Researcher: How does a binder grip a patch crowded with aspartate and glutamate, whose charges are already well satisfied by water? The target here is a bacterial carrier domain-containing protein, and the binder is a nanobody.

The target sequence: MDKGEIAAVVRRELQRIAPEADIEALDPDGDVREELDIDSMDLLRFVTALDAELGVSVPESDYRRIATVRGCTDYLAEKLAQRAAQRAAQGRR

The starting binder: QLQLVESGGGLVQAGGSMRLSCAASRNISNFIMGWHRQAPGKQRELVAKISRTTPDYADSVKGRFTISRDNTKNTVYLQMNSLKVEDTAVYYCAATGIRKKETYWGQGTQVTVSS

The predicted pose of the binder on its target:
């Protein structure tokens, strides 16, 4: 999954959380909580949706890393790459 | 955090014009932007607001004031024409989140209209 595809997932799930918003107008480096007027319950729903779709669990200690579309995309890319490498290592056994 | 800084206020004679600016610290595309004012001894009142492109005005300023926004510059303007002494107030820029959960305020800029 390339970063373009991951960013599309992030934007789609943000649009579901904030259907009123223009996701196309987001600054990729802008704070999504502030730009989309989402609260902590909305953020939890977003994180839950990412886990359901991509299988990546985002602990609360990492929430500052997913505060922007770019940051979230990079975070998810890192976690998916780590999972792929870990599965390859386990499959060699 | 979104910060708003007003500028352009000052002293103007009745019948004159003045343009206020509000610079936002980040992208305001998903905000409802507005101008409010508070005269001495009065409650803060809405003057004008604008969602994406649709402005709305208090009756007391319709036809005299124009709100506009330039999202590429993160800036909102209030063009005030045909100013009256009763327009004297501190003018505040406001940004309301699209889901109306948060409102951000500037520090205010004084507008004084002399006769």

Modeller: It needs to offer those acids partners that make up for the lost water. All structures and outcomes here are computed predictions, untested by experiment. Numbering runs sequentially along each chain, without an antibody scheme. Every swap alters the binder, starting from the baseline, the best design so far.

Researcher: Gly97, in CDR3, just grazes the target's Asp37. Is G97R likely to harm binding?

Modeller: Yes, the predicted harm is large. No reliable pose emerges, though arginine may simply lack room there.

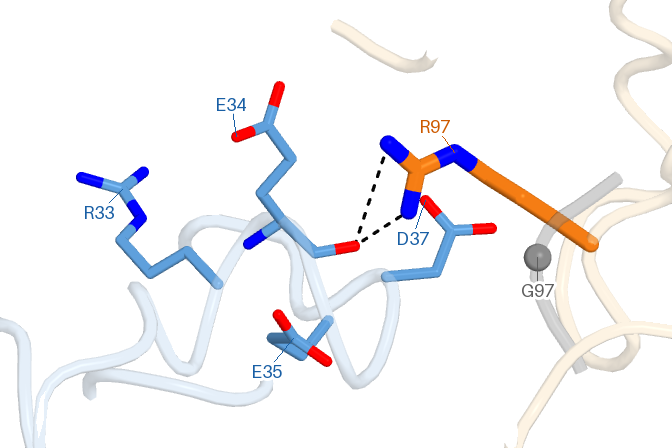
G97R near target Arg33, Glu34, Glu35 and Asp37, with the old residue gray, the new orange and the target's blue. The close-ups each come from a single predicted structure, whose polar contacts are dashed; some don't hold up in repeat predictions, and the text doesn't count them.

Researcher: Lys101 lies against target Asp37, hydrogen-bonds to it through the backbone, and forms salt bridges with Asp39 and Asp42. True or false: K101P binds about as well as the baseline?

Modeller: False; it is predicted to bind worse. Its placement is uncertain, but proline lacks a backbone NH and restricts the loop, which could disturb that hydrogen bond.

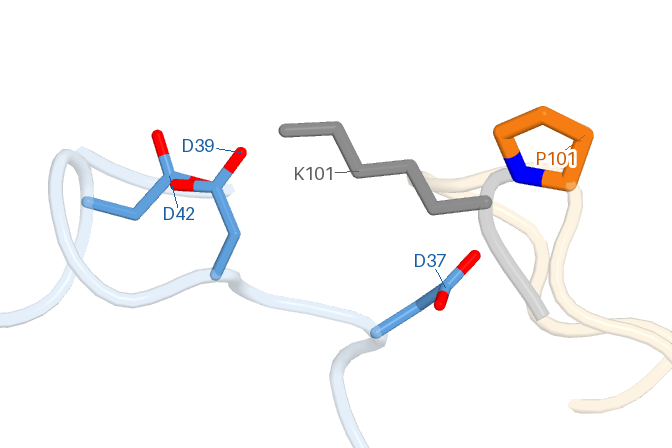
K101P laid onto the earlier pose, with target Asp37, Asp39 and Asp42.

Researcher: Ser29, in CDR1, brushes target Ala25. Does S29A weaken or strengthen binding?

Modeller: It strengthens predicted binding and joins the baseline. Alanine touches Ala25 just as lightly, so the contacts don't explain the gain.

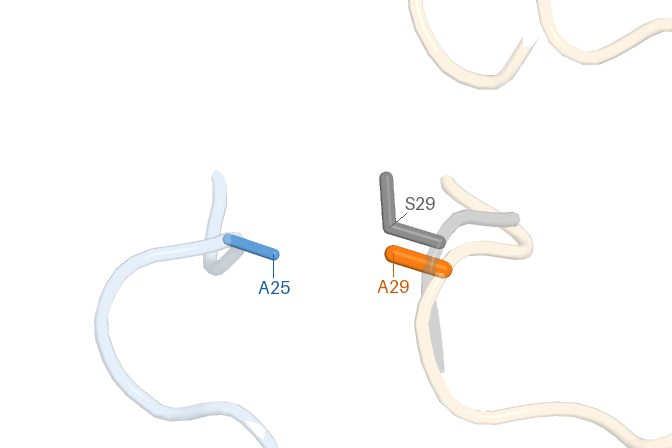
S29A beside target Ala25.

Researcher: In this baseline, Lys100 rests on target Asp37, with a salt bridge and a backbone hydrogen bond. What's K100T likely to do to binding?

Modeller: Likely diminish it greatly. There is no dependable pose to inspect, but losing a positive charge beside these acids is a plausible cause.

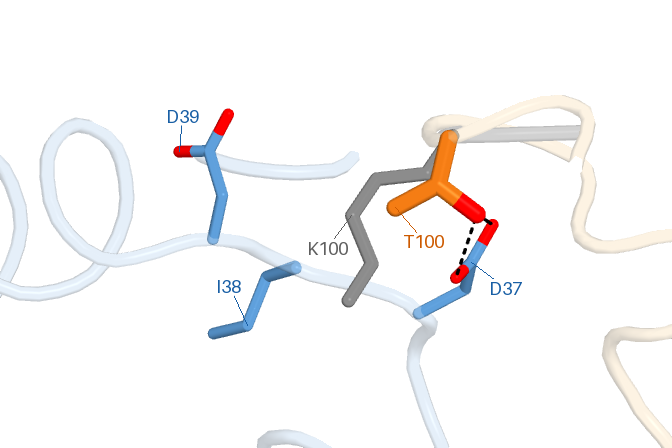
K100T with target Asp37, Ile38 and Asp39.

Researcher: Back to Gly97 and its faint contact with target Asp37. Does G97A weaken the interaction?

Modeller: Yes, sharply in the prediction, and the pose is unresolved. Since even a methyl group is costly, the loop probably needs glycine's small size or backbone freedom.

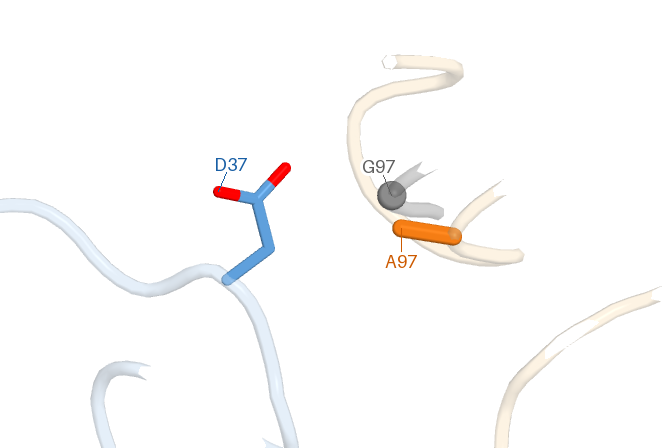
G97A beside target Asp37.

Researcher: Arg99 forms salt bridges with target Glu20 and Asp42, hydrogen-bonds to Asp37 and the Ile17 backbone, and contacts Ala18, Asp37 and Ile38. Target Arg45 puts a like charge nearby. With R99H, would the binder hold on more firmly?

Modeller: No, less firmly, as modelled. Histidine hydrogen-bonds to Glu20 and Asp42 and still touches Asp37 and Ile38. Binder Lys100 now meets target Asp39, while binder Glu102 nears the like-charged Asp37. The lost salt bridges and backbone bonds may outweigh the new contacts in this setting.

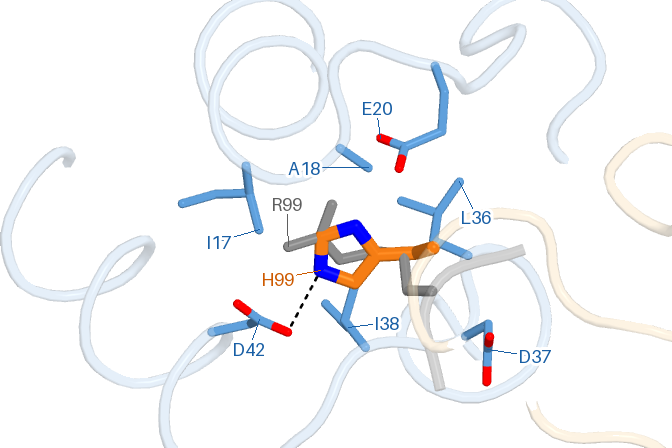
R99H among target Ile17, Glu20, Asp37, Ile38 and Asp42.

Researcher: In CDR1, Asn27 hydrogen-bonds to target Glu35 and the Ala25 backbone, while Phe31 skims target Glu34 and Glu35. True or false: N27S/F31N and the baseline bind about equally?

Modeller: False; computed binding is worse, with no trustworthy pose. Serine may be too short for asparagine's bonds, but either swap could be responsible.

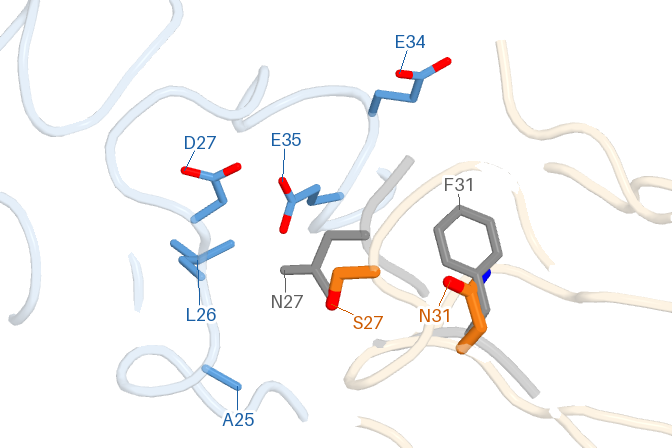
N27S/F31N with target Ala25, Asp27, Glu34 and Glu35.

Researcher: Take Arg99 again, between target Glu20 and Asp42. Does R99K weaken or strengthen binding?

Modeller: Neither; predicted binding is steady, and the baseline keeps arginine. Lysine loses the Glu20 salt bridge but preserves the one to Asp42, along with the packing and backbone bonds. It also avoids target Arg45, which may offset the loss.

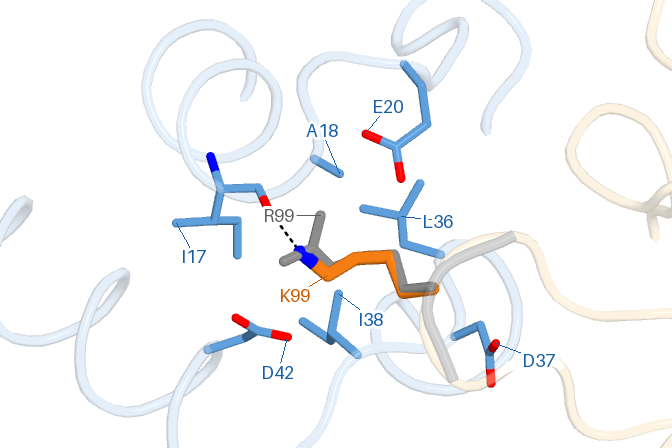
R99K among target Ile17, Glu20, Asp37, Ile38 and Asp42.

Researcher: Together, Arg99 and Lys100 pair with target Glu20, Asp42 and Asp37. What's R99F/K100I likely to do to binding?

Modeller: Likely diminish it severely. The design has no convincing placement. Two hydrophobic side chains would presumably leave those acids without partners, though their separate costs are unknown.

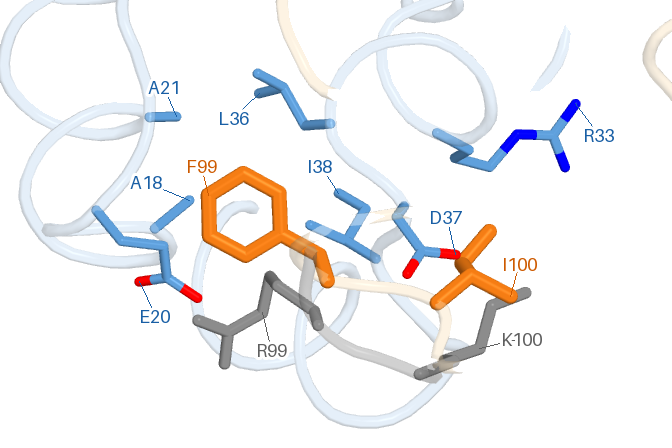
R99F/K100I laid onto the earlier pose, with target Glu20, Asp37 and Ile38.

Researcher: Gly97 still sits at the edge of target Asp37. With Ala29 in the binder, does G97R weaken the interaction?

Modeller: Yes, the predicted loss is again large and the pose uncertain. Complementary charge apparently cannot replace what glycine allows.

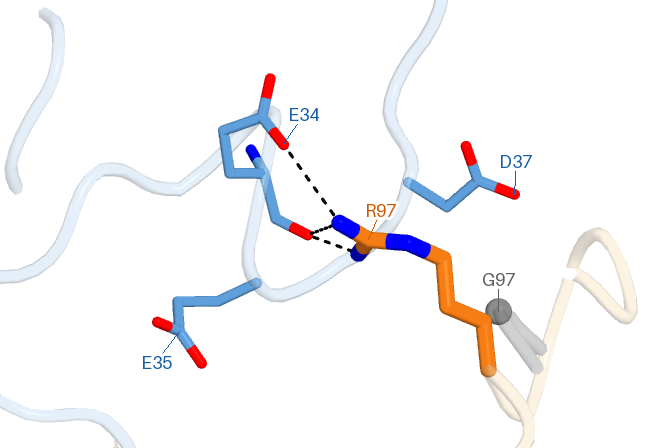
G97R with target Glu34, Glu35 and Asp37.

Researcher: Asn30, in CDR1, leans on target Ala21 and hydrogen-bonds to the Asp22 backbone. Would N30S give a firmer hold?

Modeller: No, a far looser one is expected. No clear pose results; perhaps serine cannot reach that backbone.

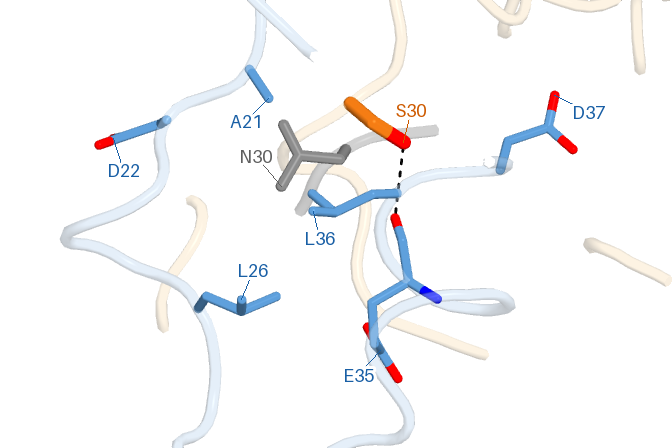
N30S near target Ala21, Asp22 and Leu26.

Researcher: At that same contact with target Ala21 and Asp22, is N30Q likely to be harmful?

Modeller: Yes, likely very harmful, again without a settled pose. Glutamine keeps the amide but adds a carbon. With both shorter and longer replacements failing, asparagine's reach seems to matter.

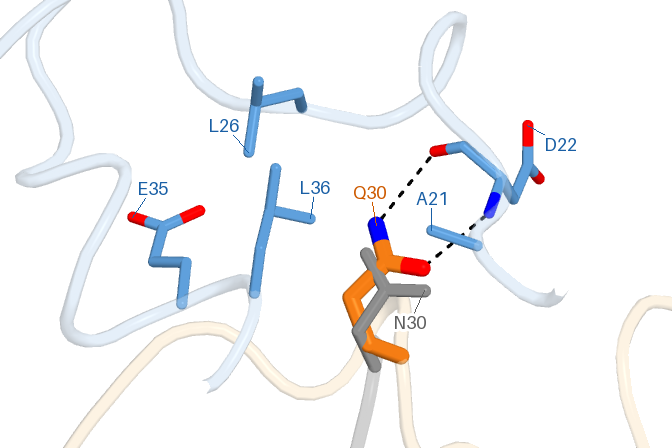
N30Q near target Ala21, Asp22 and Leu26.

Researcher: In the current baseline, Lys101 makes only its backbone hydrogen bond to target Asp37. True or false: K101G leaves binding about the same?

Modeller: False; it is predicted to bind better and becomes the baseline. Glycine keeps that bond. Binder Asn27 gains contact with target Asp27, although binder Glu102 approaches the like-charged Asp37. The lysine side chain appears dispensable, and glycine may let the loop settle more comfortably.

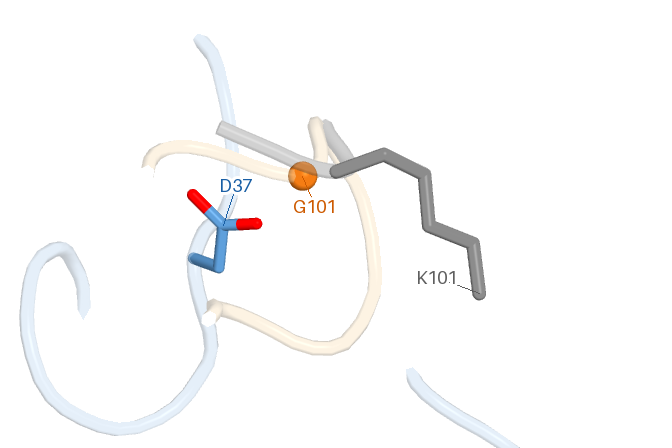
K101G beside target Asp37.

Researcher: Ile98 contacts target Glu20 and Ala21, with a backbone bond to Asp37. Arg99 keeps its earlier contacts except the Glu20 salt bridge. Does I98L/R99H weaken or strengthen binding?

Modeller: It strengthens modelled binding, and both swaps carry forward. Leu98 retains the Glu20 and Asp37 contacts. His99 hydrogen-bonds to target Glu20 and Asp42 and keeps the backbone bond to Asp37, while binder Lys100 gains salt bridges to target Asp39 and Asp42.

R99H alone hurts the earlier baseline, so context seems important: Lys100 may now supply the charge pairing that arginine gives up. Gly101 also differs between those designs, so neither swap can take sole credit.

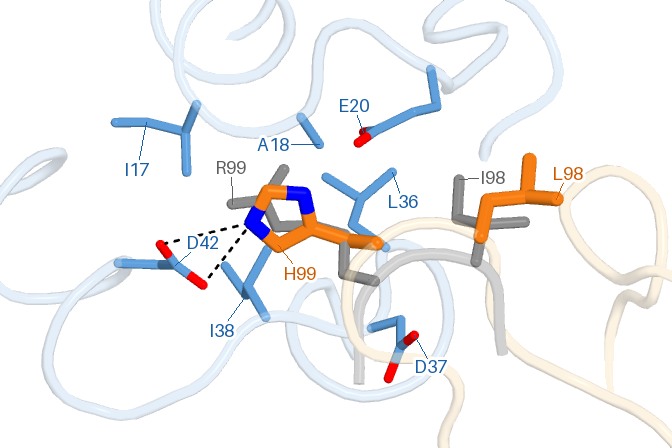
I98L/R99H among target Glu20, Asp37, Ile38 and Asp42.

Researcher: Arg52, in CDR2, hydrogen-bonds to the backbone of target Glu20, and His99 bonds to Glu20 and Asp42. What's R52T/H99S likely to do to binding?

Modeller: Likely reduce it greatly. Thr52 makes no lasting contact. Ser99 bonds to the target's Leu36 backbone and stays against Asp37 and Ile38, but misses Glu20 and Asp42. Binder Lys100 gains contacts with Asp37 and Ile38 yet loses its Asp39 salt bridge, and binder Leu2 and Phe31 lose contacts with target Glu34. Releasing so many acids probably explains the drop, though neither swap is isolated.

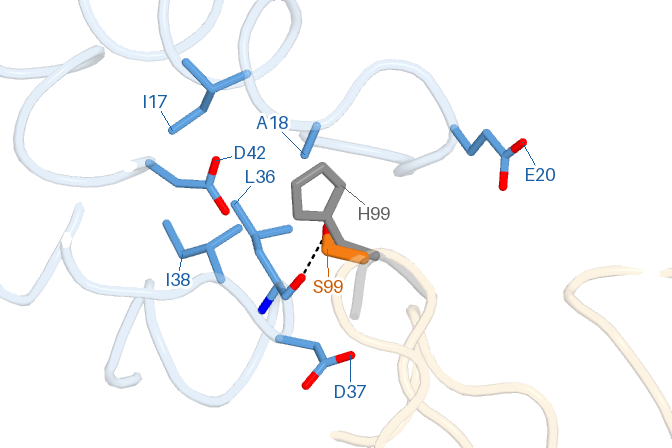
H99S with target Glu20, Leu36, Asp37, Ile38 and Asp42.

Researcher: Gly101 holds target Asp37 through its backbone. Does G101R weaken the interaction?

Modeller: Yes, the prediction is weaker, so glycine stays. Arginine keeps that bond but adds no salt bridge, and binder Phe31 loses contact with target Glu34. The added bulk may shift the fit for no return.

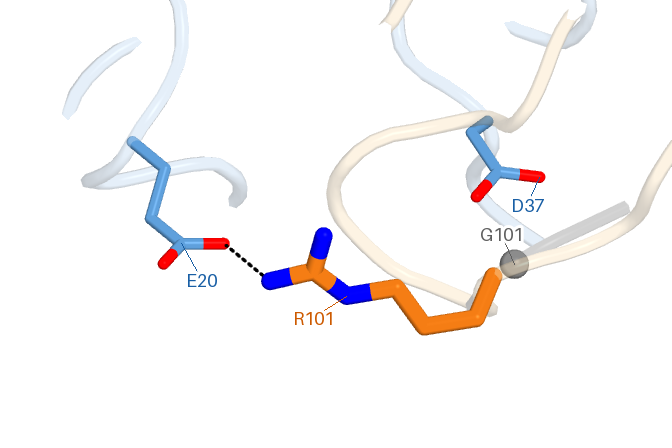
G101R with target Glu20 and Asp37.

Researcher: Which design comes out best overall?

Modeller: S29A/I98L/R99H/K101G, predicted to bind far better than the start, with moderate confidence in its interface.

Its sequence: QLQLVESGGGLVQAGGSMRLSCAASRNIANFIMGWHRQAPGKQRELVAKISRTTPDYADSVKGRFTISRDNTKNTVYLQMNSLKVEDTAVYYCAATGLHKGETYWGQGTQVTVSS

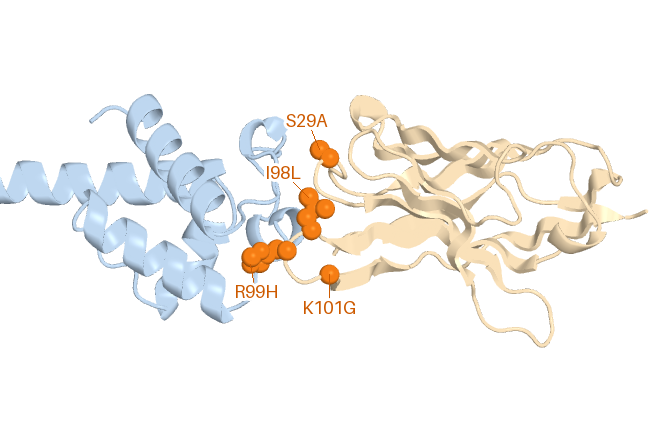
The final complex, with the target pale blue, the binder pale orange and side chains that differ from the start as orange spheres.

Researcher: So what does this target want from a binder?

Modeller: The predictions favor a CDR3 whose backbone, from 98 to 101, hydrogen-bonds to target Asp37. That goes with glycine at 97 and 101, an aliphatic side chain at 98, and lysine at 100 to meet the acids. Position 99 suits a partner for target Asp42: arginine or lysine, or histidine alongside Leu98 and Gly101.

Elsewhere on the binder, they favor alanine at 29 and keeping Asn27, Asn30 and Arg52, which bond to the target's backbone. Leu2, Arg26 and Phe31 gather around target Glu34, though their individual worth is untested.

They disfavor a side chain at 97, a different length at 30, proline at 101 and a hydrophobic pair at 99 and 100. Even on this acidic surface, positive charge appears useful only where it reaches a partner and the loop can accommodate it.